The target is Dynein heavy chain 12, axonemal-like, from Bilateria, possibly a single domain of it.

Target sequence: MQEYTLEKAFRKMTSEWEEMFLMLNAHKGDPNVMVVGGVDDIQTVLDDHIVKTQTMRNSPFVKPFEKDVKEWEATLLHTQLSLDEWLKMQAGWMYLEPIFSSEDINQQMPEEGRLFQLVDRNFKDTMKKCALNPKVLEACTSPGVLEKLTDSNALLDTINRGLNAYLEKKRLYFPR

Starting binder: NDYEKIQKIFLLMRIYRRLVRRLRKKGIPKRIFKMLRKSKKKIQEGLSSGESLEEIIKSLISLIKPAIEILKKLQ

The two are predicted to dock like this:
């Protein structure tokens, strides 16, 4: 592959991401609570471009723009990690939110309720930032976003373990 | 519980995407990628339409197994 042809393909690839946006939908019709949807096409392009970028990195013709290709690979991998954590957090939040909207549940499990309030704030803040700038690369590689998503998923795991313990205790005491 | 099933679904989706990336590196026919993508879209539509989480897990496993077999044959 000639250097000119390789660079042209690389620049075409990077330019395509300028037009890629996350789709935001109102959650249960509430315009104040947004969720990310319709990500299949983005994930497909992301997978394809990661492989293409890694292939370019291994080409002997990459040397004039090798730094750009390495940085681009890092950006795509960072985006993939963030998007994976984001969708995981969203699904976990969707499951636990109705449970921890109950005043009784929060009274019975106050520490888990406190942790869920933190997750809820993190999720809503993340969605608000996304609504202001929904470009996939910027939303997923913004400073601190991956760390916040990862930490929030760890909190959700902790909350779920507490919920399981509570439900097991309740089942043993009231087996119906 | 449903939380644990959701976590398993995302783990299986992550495994599937890694398998597809390995298949792309091996240069498999475009027709096979179309088939795999079509099957994945069906699974995601089932999740949106309220198909049981257990059925989604079964469907993901049945999508992953052929991908592994194709990858083994390309060794």
């Amino acid at each position: 592959m000639q250097e000119y042809t390789l660079e042209k393909a690389f620049r075409k690839m990077t330019s395509e991401w300028e037009e890629m946006f996350l789709m935001l939908n109102a959650h249960k019709g509430d315009p104040n609570v947004m969720v990310v949807g319709g990500v299949d096409d983005i994930q497909t392009v992301l997978d394809d471009h990661i492989v293409k970028t890694q292939t370019m990195r291994n080409s002997p013709f990459v040397k004039p723009f090798e730094k750009d290709v390495k940085e681009w690979e890092a950006t795509l991998l960072h985006t993939q990690l963030s998007l994976d954590e984001w969708l995981k957090m969203q699904a976990g939040w969707m499951y636990l939110e109705p449970i921890f909207s109950s005043e009784d549940i929060n009274q019975q499990m106050p520490e888990e309720g406190r942790l869920f309030q933190l997750v809820d704030r993190n999720f809503k803040d993340t969605m608000k930032k996304c609504a202001l700038n929904p470009k996939v690369l910027e939303a997923c590689t913004s400073p601190g976003v991956l760390e916040k998503l990862t930490d929030s998923n760890a909190l959700l795991d902790t909350i779920n373990r507490g919920l399981n313990a509570y439900l097991e205790k309740k089942r043993l005491y009231f087996p119906r | 519980n449903d939380y644990e099933k959701i976590q398993k679904i995302f783990l299986l989706m992550r495994i599937y995407r890694r398998l597809v990336r390995r298949l792309r590196k091996k240069g498999i026919p475009k027709r096979i990628f179309k088939m795999l993508r079509k099957s994945k879209k069906k699974i995601q539509e089932g999740l949106s339409s309220g198909e049981s989480l257990e059925e989604i897990i079964k469907s993901l496993i049945s999508l992953i197994k052929p991908a592994i077999e194709i990858l083994k044959k390309l060794q």

All structures and outcomes here are computed, with no affinity measurements behind them.

The first variant mutates the binder's phenylalanine 10 to alanine. Phe10, on helix 1, rests against the target's Leu87, Lys88 and Ala91. Predicted affinity decreases, and the starting design remains the template. No reliable pose emerges, probably because a methyl group cannot cover that largely nonpolar patch.

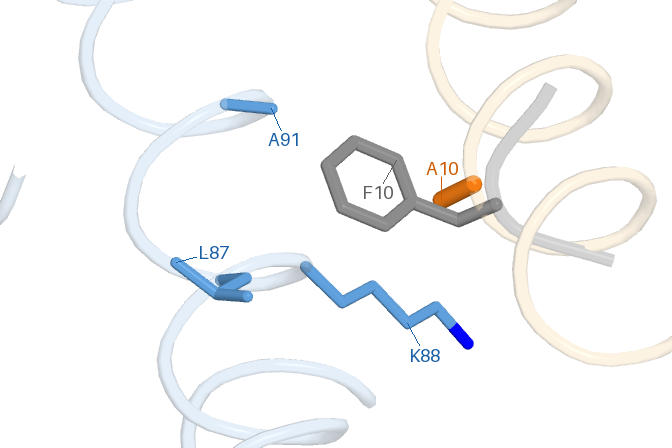
Phenylalanine 10 to alanine near Leu87, Lys88 and Ala91, with the old side chain gray, the new one orange and target residues blue. The close-ups each come from a single predicted structure, whose polar contacts are dashed; the discussion ignores those that don't recur across predictions.

Phenylalanine 10 to leucine changes the side chain over the same patch. The variant is less likely to bind, by the model, and is dropped. It too lacks a dependable pose. Hydrophobicity alone seems insufficient, and the ring's size or flat shape may matter.

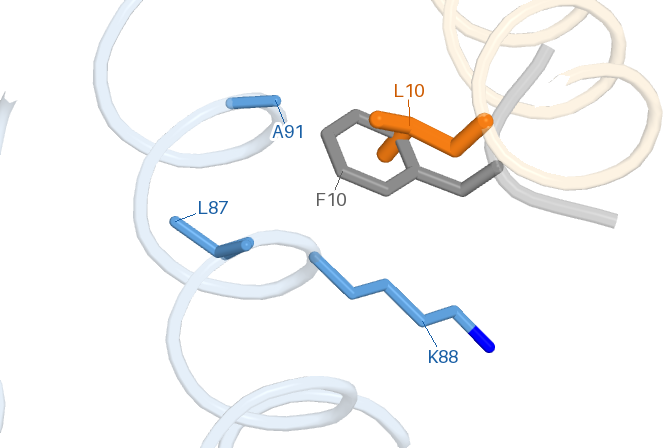
Phenylalanine 10 to leucine, with the target's Leu87, Lys88 and Ala91.

Next comes tyrosine 3 to proline. Tyr3 lies against the target's Gly92, Tyr95, Leu96, Leu156, Asp157 and Asn160, and hydrogen-bonds to Asp157. Predicted affinity decreases, so the template stays. The model cannot place the variant confidently, plausibly because proline offers neither the broad ring nor the hydroxyl.

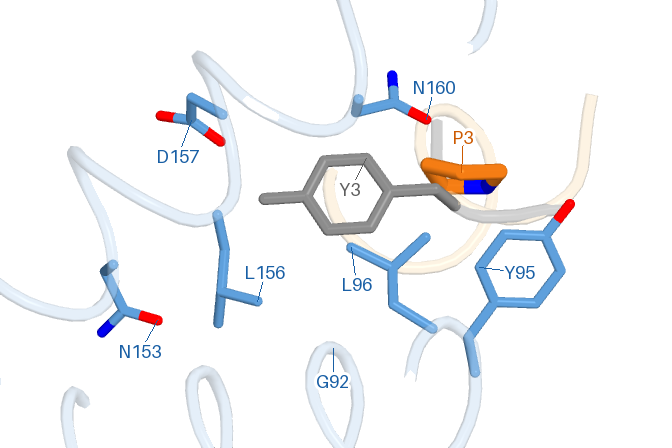
Tyrosine 3 to proline, overlaid on the template's pose, with the target's Gly92, Tyr95, Leu96 and Asp157.

Glutamine 7 to tryptophan is paired with lysine 25 to tyrosine. Gln7 touches the target's Lys88, while Lys25 touches Val51 and hydrogen-bonds to Gln54. Predicted affinity holds roughly level, and neither mutation is kept. Trp7 still meets Lys88, Tyr25 finds no lasting partner, and the binder's Tyr3 loses a hydrogen bond to the target's Asp157. Lys25's contacts may be dispensable, unless Trp7 offsets their loss.

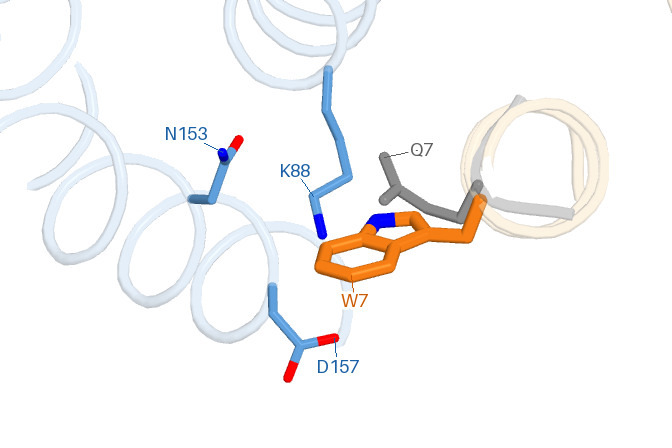
Glutamine 7 to tryptophan, with the target's Lys88, Asn153 and Asp157.

Glutamate 4 to arginine replaces a residue hydrogen-bonded to the target's Asn164. By the model, this variant is far more likely to bind, and it becomes the template. Arg4 only grazes the target's Asn160, so contacts do not explain the gain. Reversing the charge may suit an acidic surface that includes Asp157.

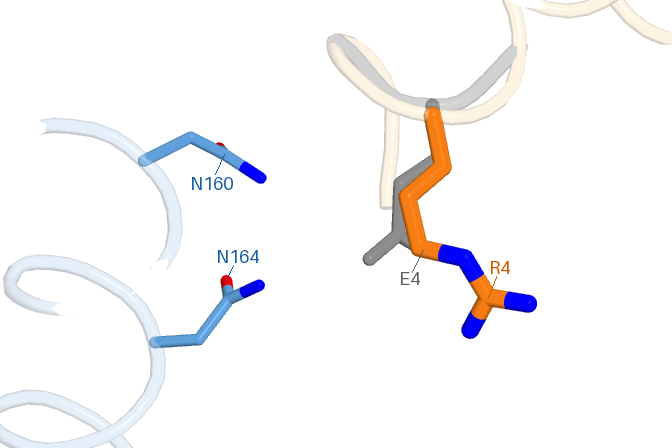
Glutamate 4 to arginine, with the target's Asn160 and Asn164.

Asparagine 1 to threonine comes with tyrosine 3 to aspartate. Asn1 hydrogen-bonds to the target's Asn160 and Asn164, and Tyr3 sits between Tyr95 and Asp157. Predicted affinity barely changes, and the template stands. However, the binder docks differently, with Asp3 against the target's Phe61 and Thr1 free. The tie therefore does not show that the original site tolerates losing Tyr3.

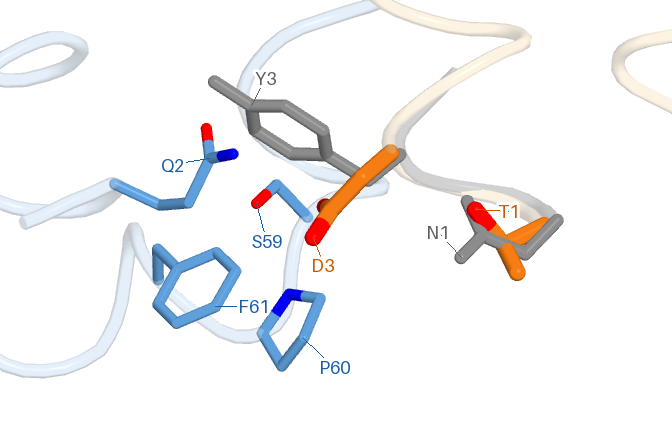
Tyrosine 3 to aspartate and asparagine 1 to threonine near the target's Ser59, Pro60 and Phe61, with the old binder overlaid on the new pose.

Aspartate 2 to glutamine is tested with phenylalanine 10 to isoleucine. Asp2 leans on the target's Tyr95, and Phe10 on Leu87, Lys88 and Ala91. Predicted affinity decreases sharply, and both are discarded. No credible pose forms. Losing the ring fits the earlier results at position 10, though Gln2 may contribute.

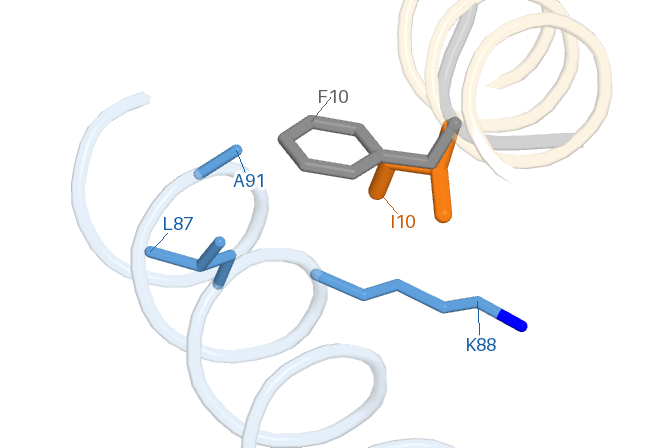
Phenylalanine 10 to isoleucine, overlaid on the template's pose, with the target's Leu87, Lys88 and Ala91.

One variant combines phenylalanine 10 to lysine, arginine 17 to tyrosine and arginine 21 to serine. Phe10 covers the target's Leu87 patch, and Arg17 forms a salt bridge with Asp84. Arg21 bridges to Asp47, hydrogen-bonds to Gln80 and touches Ile50 and Val51. The model finds binding far less likely, so the template stays. The pose is unresolved. Ring and salt bridges are removed together, and their effects cannot be separated.

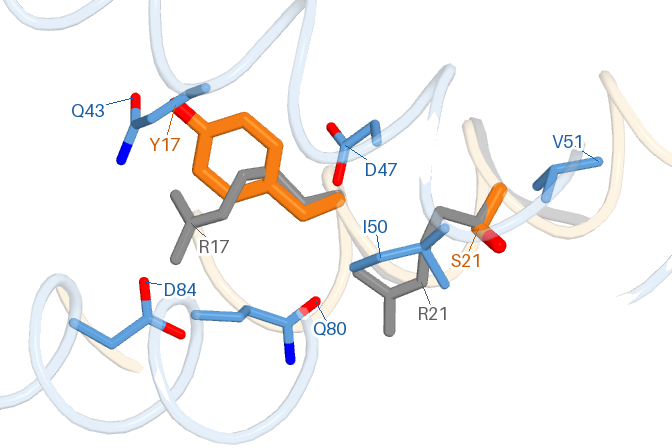
Arginine 21 to serine and arginine 17 to tyrosine, overlaid on the template's pose, with the target's Asp47, Gln80 and Asp84.

Tyrosine 3 to glutamate joins arginine 37 to methionine and lysine 40 to histidine. Tyr3 bonds to the target's Asp157. On helix 2, Arg37 pairs with the target's Asp40 and Asp41 and hydrogen-bonds to Thr44, while Lys40 pairs with Asp40 and bonds to Gln43. A large decrease in predicted affinity follows, and nothing is kept. The model settles on no pose. Glu3 could repel Asp157, and helix 2 gives up charges that complement the target.

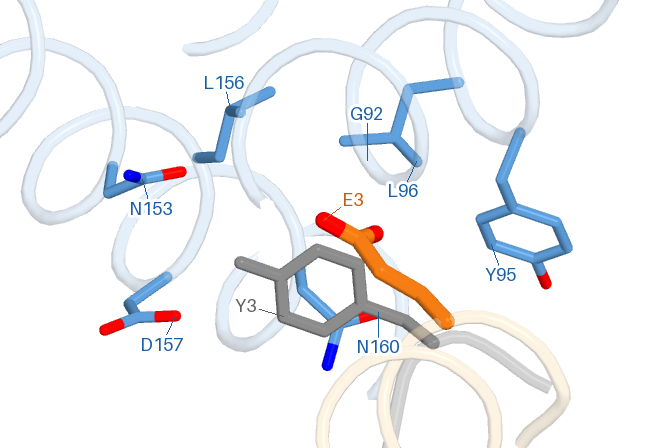
Tyrosine 3 to glutamate, overlaid on the template's pose, with the target's Tyr95, Leu156 and Asp157.

Along helix 1, the mutations are now arginine 17 to glutamate, arginine 21 to lysine and lysine 25 to leucine. The old residues bond to the target's Asp84, Asp47 and Gln54, respectively. This variant is much less likely to bind, by the model, and is set aside. Its placement is uncertain. Glu17 is a plausible cause, since it would put an acid between the target's Asp47 and Asp84, but it is not tested alone.

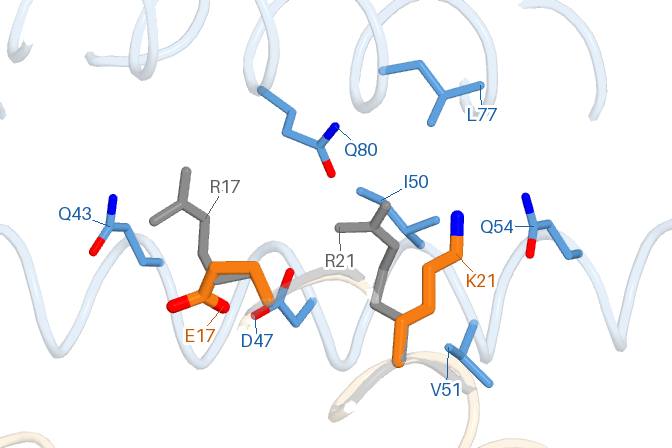
Arginine 21 to lysine and arginine 17 to glutamate, overlaid on the template's pose, with the target's Gln43, Asp47 and Gln80.

Glutamine 7 to methionine accompanies phenylalanine 10 to tyrosine. Both old residues touch the target's Lys88. Gln7 also hydrogen-bonds to Asp157 in this template, and Phe10 covers Leu87 and Ala91. Predicted affinity increases greatly, and both mutations enter the template. Met7 lies against Lys88 without the hydrogen bond, and Tyr10 stays on Leu87 and Ala91. A retained ring beside a flexible nonpolar chain may fit this patch better, though neither can take the credit alone.

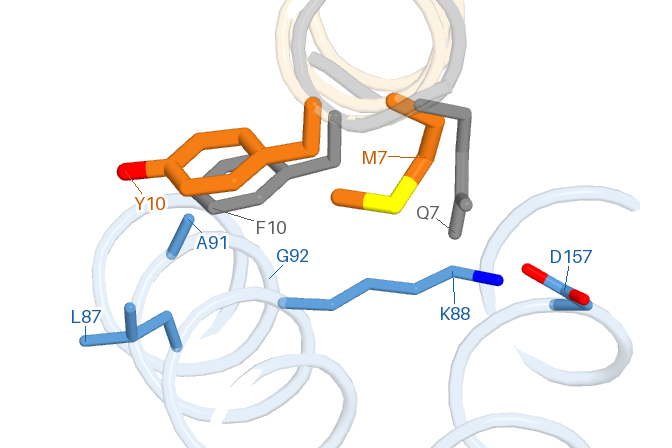
Phenylalanine 10 to tyrosine and glutamine 7 to methionine, with the target's Leu87, Lys88, Ala91 and Asp157.

Asparagine 1 to aspartate, arginine 14 to isoleucine and leucine 47 to phenylalanine are made together. Asn1 now only brushes the target's Asn164, Arg14 forms salt bridges with Asp84 and Glu85, and the binder's Leu47 has no regular target contact. Predicted affinity decreases, leaving the template unchanged. Asp1 hydrogen-bonds to the target's Asn160 and Asn164, Ile14 touches Asp84, and Phe47 stays clear of the target. The lost salt bridges may matter, as may Met7 slipping off the target's Lys88.

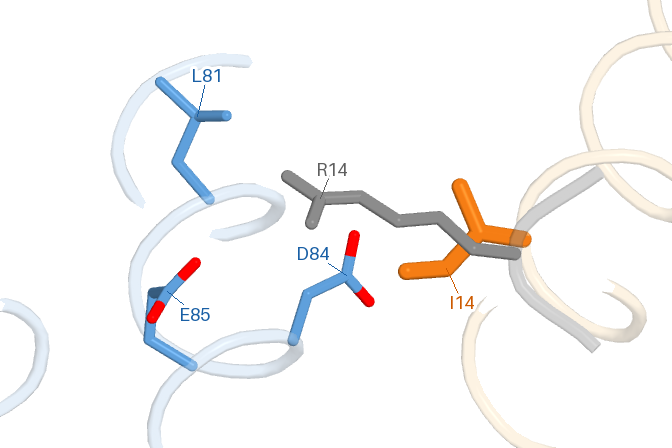
Arginine 14 to isoleucine, with the target's Leu81, Asp84 and Glu85.

Arginine 37 to histidine alters the residue that bridges to the target's Asp40 and Asp41 and bonds to Thr44. The model rates binding about equally likely, and Arg37 stays. His37 keeps the Thr44 hydrogen bond, and the binder's Gln44 comes against the target's Asp40. These salt bridges appear to be replaceable.

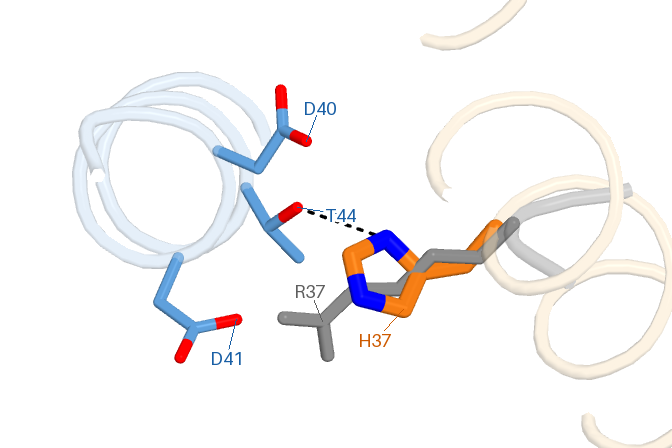
Arginine 37 to histidine, with the target's Asp40, Asp41 and Thr44.

Asparagine 1 to aspartate and arginine 14 to isoleucine return, now with arginine 21 to isoleucine. Asn1 skims the target's Asn164, Arg14 bridges to Asp84 and Glu85, and Arg21 engages Asp47, Ile50, Val51 and Gln80. The variant is more likely to bind, by the model, and becomes the template. Asp1 and Ile14 repeat their earlier contacts, Met7 again leaves the target's Lys88, and Ile21 touches Asp47. On helix 2, Lys30 gains a salt bridge to the target's Asp48, despite nearing the like-charged Lys52, and Phe33 meets Thr44. The shorter Ile21 may let that helix settle closer. The shared mutations evidently can be accommodated, and the earlier decrease could reflect the presence of Phe47 or the absence of Ile21.

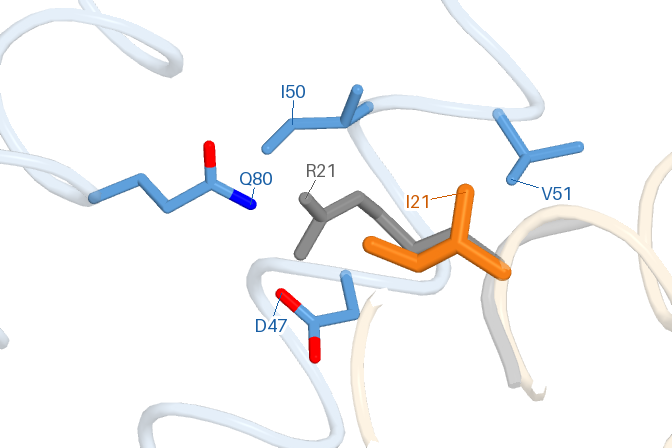
Arginine 21 to isoleucine, with the target's Asp47, Ile50, Val51 and Gln80.

Tyrosine 3 to threonine is combined with isoleucine 14 to glutamate and lysine 40 to glutamine. The old residues engage the target's Tyr95 and Asp157 site, Asp84 and Asp40, respectively. Predicted affinity decreases steeply, and the variant is dropped. The binder shifts to another pose, with Thr3 just reaching the target's Phe61, Glu14 pairing with Lys52 but close to Asp48, and Gln40 bonding to Asp47's backbone. Losing the ring and making the binder more acidic probably both disfavor the original pose.

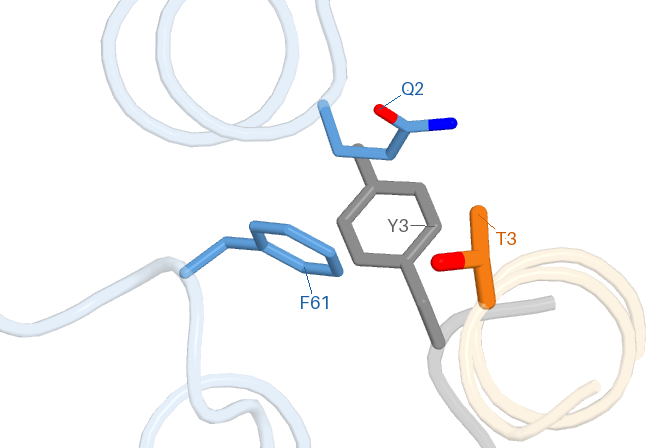
Tyrosine 3 to threonine near the target's Gln2 and Phe61, with the old binder overlaid on the new pose.

Arginine 24 to methionine goes with arginine 31 to lysine. Arg24 bridges to the target's Asp48 and touches Val51, whereas Arg31 has no stable partner. Binding is less likely, by the model, so the template holds. Met24 touches Asp48 and Val51 without a salt bridge, Lys31 remains free, and the binder's Lys30 and Phe33 lose their new contacts. This suggests that the target's Asp48 is best met by a positive charge.

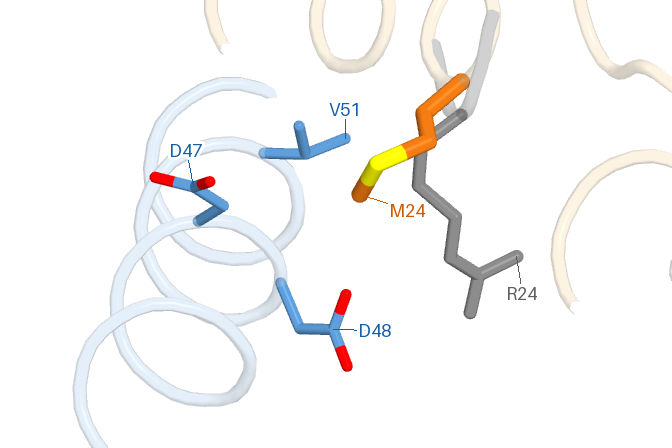
Arginine 24 to methionine, with the target's Asp47, Asp48 and Val51.

Lysine 25 to leucine is tried with glutamine 44 to asparagine and isoleucine 61 to glutamate. Lys25 contacts the target's Val51 and Gln54, Gln44 grazes Asp40, and Ile61 on helix 3 makes no persistent target contact. Predicted affinity is essentially unchanged, and the template is retained. Leu25 lies against the target's Val51 and Gln54, Asn44 hydrogen-bonds to Asp40, and Glu61 stays free. The binder's Arg37 gains a bridge to the target's Asp48 while Lys30 and Phe33 disengage, so gains and losses may cancel.

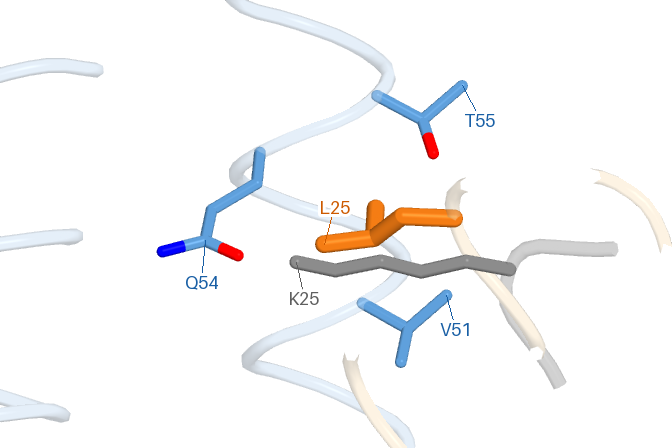
Lysine 25 to leucine, with the target's Val51, Gln54 and Thr55.

The best design overall carries Asp1, Arg4, Met7, Tyr10, Ile14 and Ile21. It has a confidently modelled interface and is far more likely to bind than the start, by the model.

Final binder: DDYRKIMKIYLLMIIYRRLVIRLRKKGIPKRIFKMLRKSKKKIQEGLSSGESLEEIIKSLISLIKPAIEILKKLQ

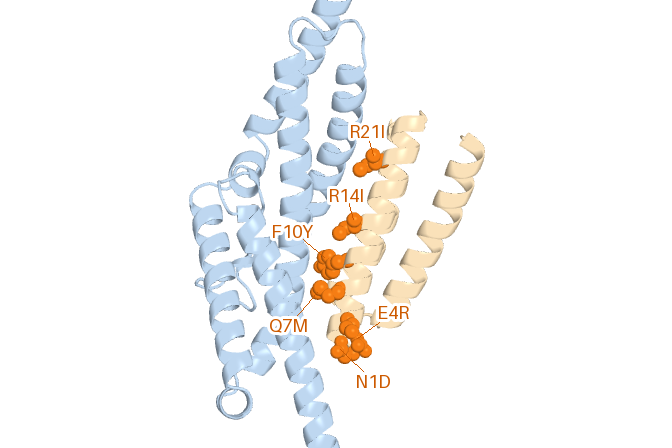
The final complex, with the target pale blue, the binder pale orange and side chains that differ from the start as orange spheres.

The predictions favor two aromatic anchors on binder helix 1. Tyr3 fits among the target's Gly92, Tyr95, Leu96 and Leu156 and hydrogen-bonds to Asp157, while a ring at position 10 covers Leu87, Lys88 and Ala91, best as tyrosine together with Met7. Arginine is strongly preferred to glutamate at position 4.

Further along, the target's Asp40, Asp41, Asp47, Asp48 and Asp84 appear to want basic partners, notably the binder's Arg17 and Arg24, supported by helix 2. Not every salt bridge is needed: position 37 tolerates histidine, and isoleucines at 14 and 21 are favored when combined with Asp1. The predictions argue against nonaromatic residues at 3 or 10 and, on evidence from combined mutations, against acids at 14 or 17 and against removing the charge at 24.